# Fitting a nanobody to glutamate 5-kinase

The surface this nanobody covers on bacterial glutamate 5-kinase spans a helical stretch near the start of the target chain, neighbouring strands and several loops. Every structure and binding effect here is computed by a structure prediction model, not measured.

Target sequence: MPRRLRLKNRKRWIFGAPPAGEITVDEGATAAILERGSSLLPKGIKSVTGNFSRGEVIRICNLEGRDIAHGVSRYNSDALRRIAGHHSQEIDAILGYEYGPVAVHRDDMITR

Starting nanobody: QVQLQESGGGLVQAGGSLRLSCAVSGISVSSADLYWYRQAPGKQRELVAIIYYSGKITYADSAKGRFTISRDNTKNTVYLQMDNLKPEDTAVYYCNAWYYFRDYWGQGTQVTVSS

Numbering runs sequentially along each chain, without an antibody scheme, and CDR1 to CDR3 are the nanobody's binding loops. Each step swaps binder residues in the current lead, the best design so far.

## CDR3 and CDR1

Step 1. Binder D33 forms a salt bridge with target R74, and binder Y53 touches target L7, R10 and D107. In CDR3, W98 lies against target R54 and G55, while F101 nestles among target R10, W13, I14, G55, V72 and D108. Does D33->Y + Y53->W + W98->V + F101->W make a weaker predicted binder?

Prediction: Yes, far weaker. The model finds no reliable pose, and no single swap can be blamed.

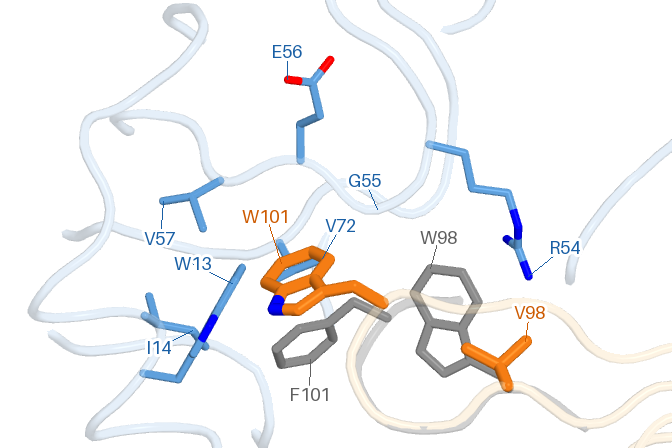
F101->W and W98->V overlaid on the earlier pose near target W13, R54 and V72, with old side chains gray, new ones orange and target residues blue. The close-ups each come from a single predicted structure, whose polar contacts are dashed; the discussion ignores those that don't recur across predictions.

Step 2. Is modelled binding impaired by F101->P, which replaces the ring lying against target W13, I14 and V72?

Prediction: Yes, severely. The nanobody cannot be placed with confidence. Proline probably leaves this largely hydrophobic pocket unfilled and may distort CDR3.

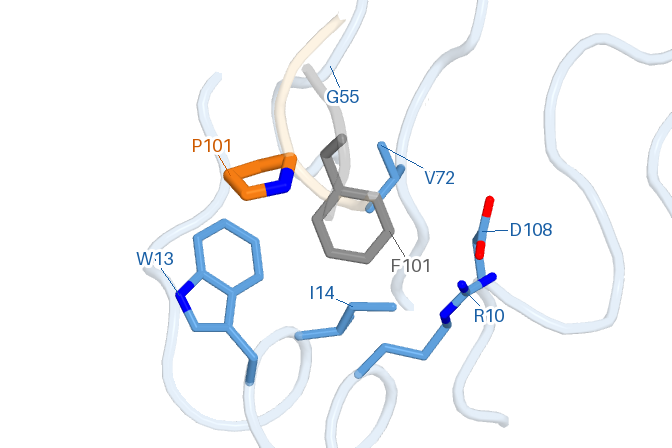
F101->P overlaid on the earlier pose beside target W13, I14 and V72.

Step 3. Should F101->L, putting an aliphatic side chain in that pocket, be expected to bind worse than the current lead?

Prediction: Yes, much worse, with no dependable pose. Hydrophobicity alone seems insufficient without phenylalanine's broad, flat ring.

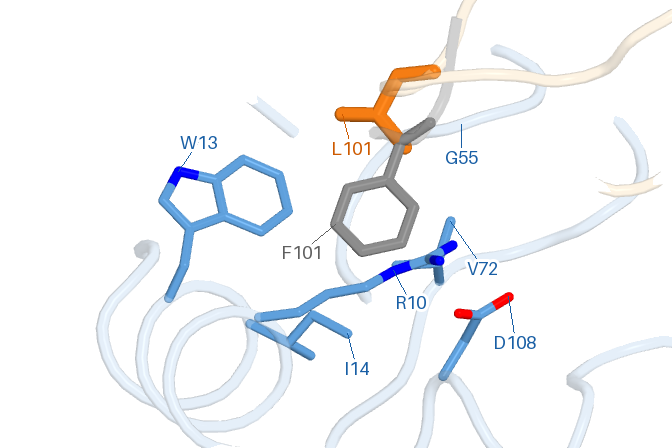
F101->L among target R10, W13, I14 and V72.

Step 4. D33->G removes the CDR1 carboxylate paired with target R74. Is this a weaker binder in the model?

Prediction: Yes, far weaker, and its placement is uncertain. The lost charge pair is a likely cause, though glycine may also loosen the loop.

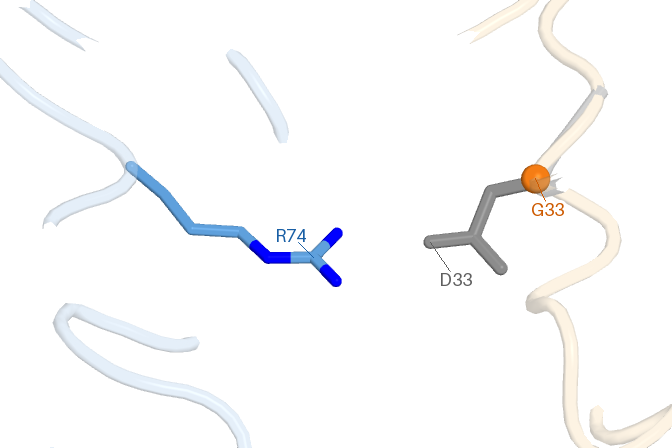
D33->G overlaid on the earlier pose opposite target R74.

## Across the three loops

Step 5. Binder D33 pairs with target R74, and binder Y52 rests on target H105. Binder Y53 touches target L7 and R10 and hydrogen-bonds to D107, while binder Y100 grazes target N9. Is predicted binding impaired by D33->E + Y52->E + Y53->I + Y100->F?

Prediction: Not at all; it is greatly enhanced, and this becomes the current lead. E33 keeps the salt bridge, E52 hydrogen-bonds to target H105, I53 meets target R3, and F100 lies against target R10 and W13. Binder F101 loses touch with target G55. Better helix packing and added negative charge near an arginine-rich surface may both help, but their shares cannot be separated.

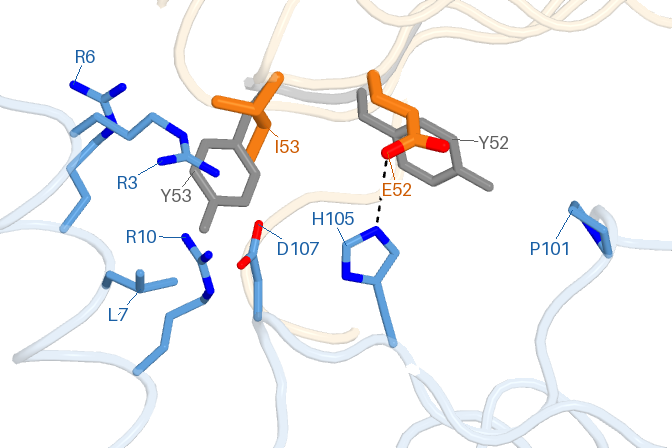
Y53->I and Y52->E near target R3, R10, H105 and D107.

Step 6. In this lead, binder F101 still contacts target R10, W13, I14, V72 and D108. Should F101->L be expected to bind worse here?

Prediction: Yes, much worse, again without a trustworthy pose. The neighbouring F100 apparently cannot compensate for the missing ring.

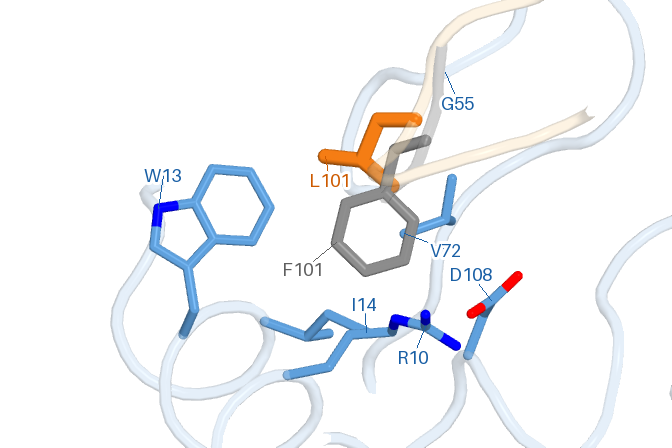
F101->L beside target W13, I14, V72 and D108.

Step 7. Binder S54 brushes target R3, binder W98 lies against target R54 and R74, and both CDR3 phenylalanines meet target R10 and W13. Does S54->Q + W98->Y + F100->Y + F101->Y weaken predicted binding?

Prediction: Yes, greatly, and no convincing complex emerges. A hydroxyl may fit poorly in the pocket around binder position 101, but this step does not isolate it.

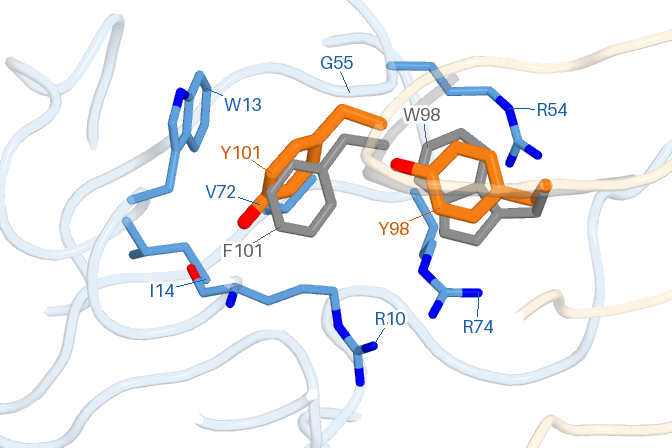
F101->Y and W98->Y overlaid on the earlier pose near target W13, R54, V72 and R74.

Step 8. Binder S31 rests on target R6, binder Y35 skims target R74 and Y99, binder S54 grazes target R3, and binder F101 fills its pocket. Is computed binding impaired by S31->N + Y35->N + S54->T + F101->L?

Prediction: Yes, severely, with no reliable placement. F101->L could account for this by itself, so little is learned about the other swaps.

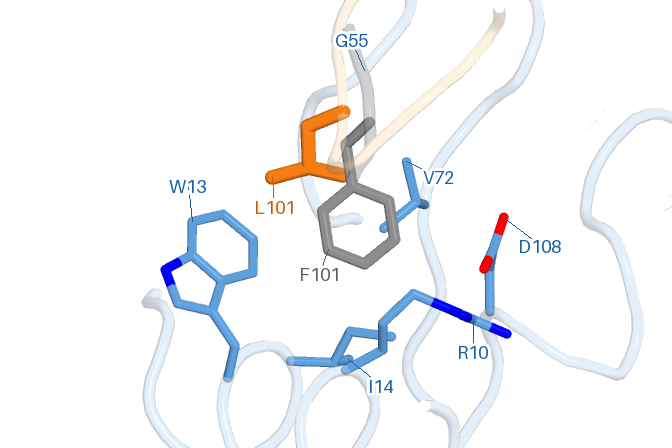
F101->L overlaid on the earlier pose among target W13, I14 and V72.

## The rim along the target helix

Step 9. S30 in CDR1 only just reaches target R6. Should S30->D be expected to bind worse than the current lead?

Prediction: No, it should bind better, and the swap is carried forward. D30 also only grazes R6, so contacts do not explain the gain. Longer-range attraction to the helix's arginines is plausible.

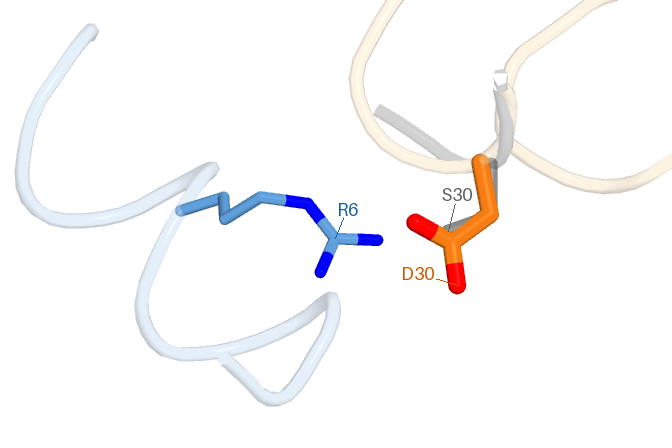
S30->D beside target R6.

Step 10. S54 in CDR2 lightly touches target R3. Does S54->D make a weaker predicted binder?

Prediction: Not weaker, just about equivalent, so the current lead keeps serine. D54 skims target R3 and R106, perhaps too loosely for its charge to pay off.

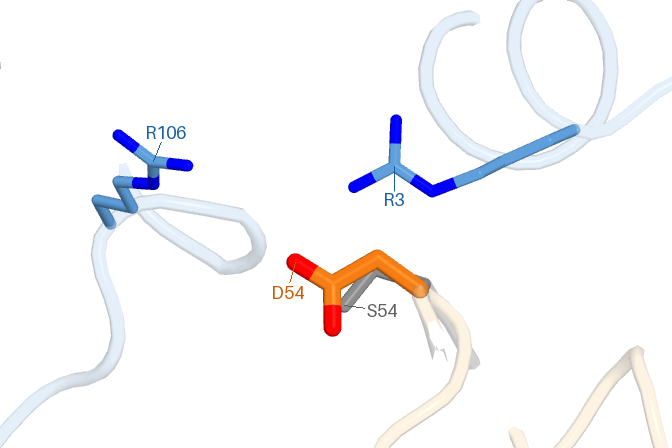
S54->D near target R3 and R106.

## Facing the target loops

Step 11. D103 in CDR3 forms a salt bridge with target R54. Is modelled binding impaired by D103->L?

Prediction: Yes, heavily, and the pose becomes uncertain. The likely reason is that leucine offers arginine no countercharge.

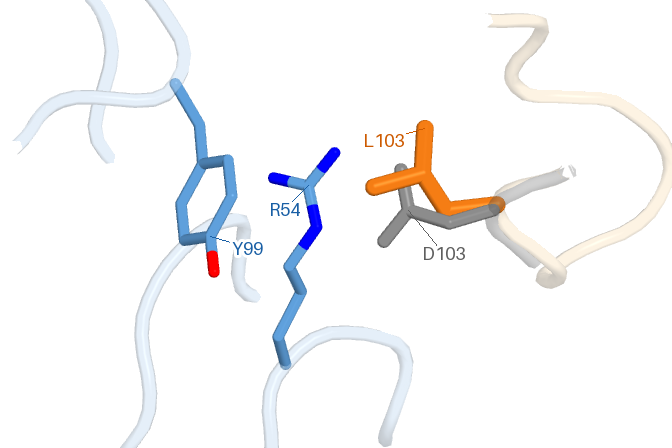
D103->L overlaid on the earlier pose near target R54 and Y99.

Step 12. I50 in CDR2 makes glancing contact with target G100 and P101. Should I50->R be expected to bind worse than the current lead?

Prediction: Yes, much worse. R50 gains a salt bridge with target E98, and binder Y37 hydrogen-bonds to that residue's backbone, but binder E52 loses its bond to target H105. Accommodating the long, charged side chain may cost more than the new bonds return.

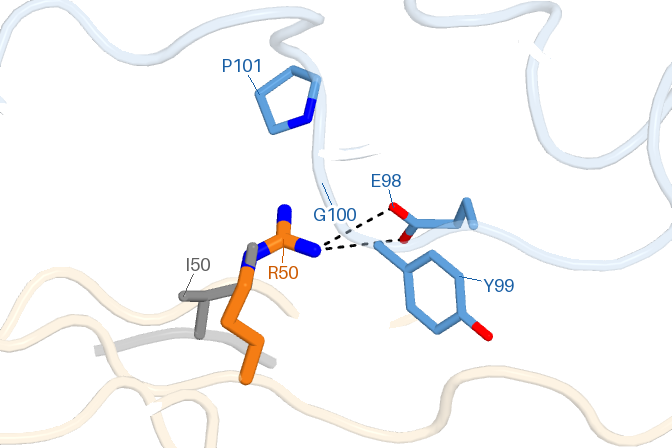
I50->R beside target E98, G100 and P101.

Step 13. D103->T puts a small, neutral, polar residue in place of the acid paired with target R54. Is this a weaker binder in the model?

Prediction: Yes, far weaker. T103 hardly reaches R54. Together with the leucine result, this suggests that the position needs its negative charge.

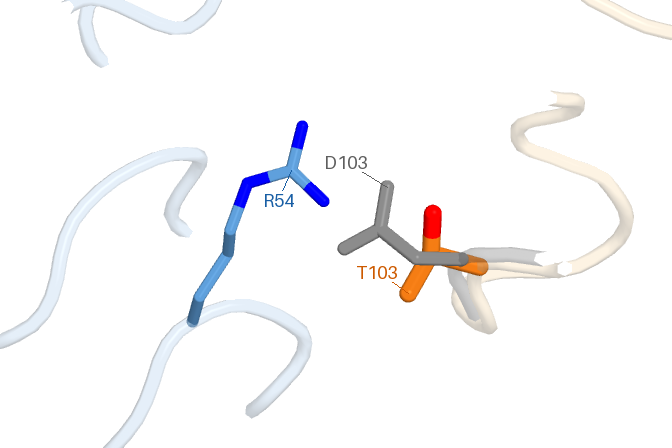
D103->T opposite target R54.

Step 14. Y35 in CDR1 brushes target R74 and Y99. Is predicted binding impaired by Y35->L?

Prediction: No, it is roughly preserved, and the current lead retains tyrosine. L35 makes no lasting target contact, suggesting that the ring contributes little in this design.

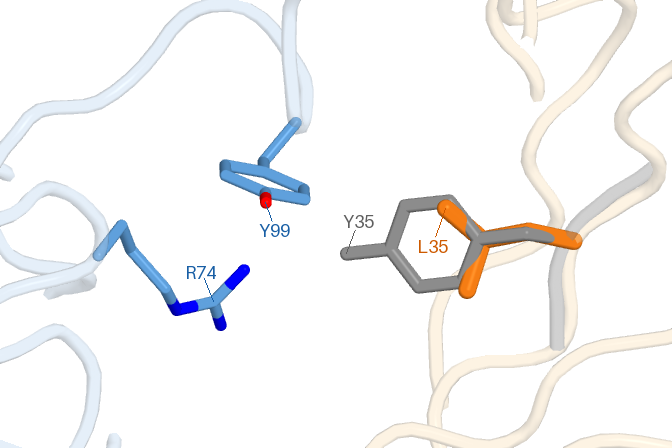
Y35->L near target R74 and Y99.

## The helix face and adjoining pocket

Step 15. I53 in CDR2 leans on target R3. Should I53->E be expected to bind worse than the current lead?

Prediction: No, it should bind better, and it becomes the current lead. E53 still lies against target R3 and adds salt bridges to R6 and R10. Glutamate probably suits this spot because its carbon stem preserves packing while its tip pairs with the arginines.

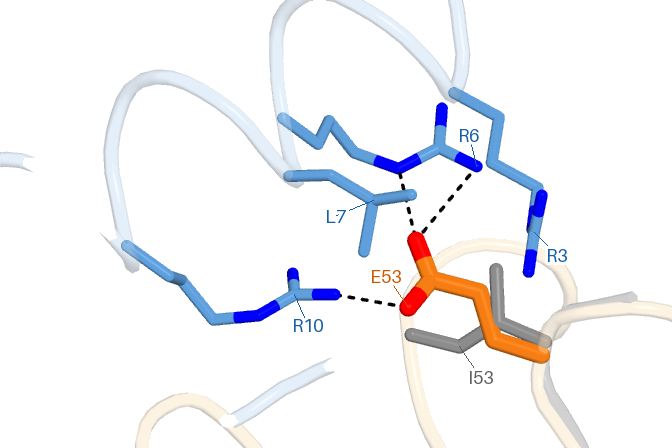
I53->E among target R3, R6, L7 and R10.

Step 16. Binder F101 touches target R10, W13, I14, G55, V72 and D108. Does F101->Q weaken predicted binding?

Prediction: Yes, greatly. Q101 hydrogen-bonds to the backbone of target G55 and touches V72, but loses the helix contacts. That bond apparently cannot replace a buried aromatic ring.

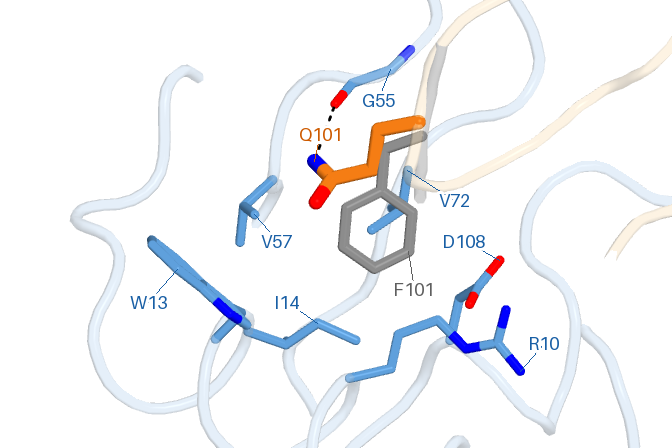
F101->Q near target W13, I14, G55 and V72.

Step 17. F100 in CDR3 rests against target R10 and W13. Is computed binding impaired by F100->S?

Prediction: Yes, severely. S100 holds no stable target contact, and binder D30 and S31 lose their contacts with target R6. The ring may therefore also help seat CDR1 against the helix.

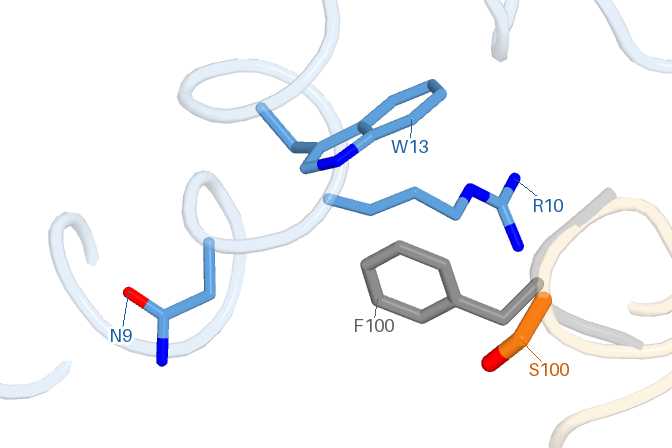
F100->S beside target N9, R10 and W13.

## The whole interface

The best design comes from step 15 and carries S30->D + D33->E + Y52->E + Y53->E + Y100->F. It has a confidently modelled interface and is predicted to bind far better than the starting nanobody.

Final nanobody: QVQLQESGGGLVQAGGSLRLSCAVSGISVDSAELYWYRQAPGKQRELVAIIEESGKITYADSAKGRFTISRDNTKNTVYLQMDNLKPEDTAVYYCNAWYFFRDYWGQGTQVTVSS

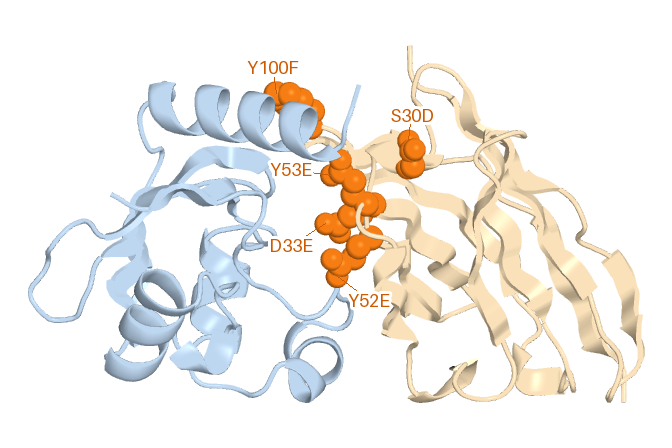
The final complex, with the target pale blue, the binder pale orange and side chains that differ from the start as orange spheres.

The predictions favor an aromatic CDR3 core surrounded by well-placed acids. Binder F101 fills the pocket by target W13, I14 and V72, and binder F100 covers target R10 and W13. Binder W98 lies across target R54, G55 and R74, though it is never swapped alone.

Around that core, they favor acids at binder position 33 for target R74, at 53 for target R6 and R10, and at 103 for target R54. Aspartate at binder position 30 also helps. Binder E52 hydrogen-bonds to target H105, but its separate value is untested. Binder positions 35 and 54 tolerate leucine and aspartate respectively, without gain.

The predictions argue against giving up the ring at binder position 100 or 101, removing the charge at 33 or 103, or placing arginine at 50, even when a swap brings a new hydrogen bond or salt bridge.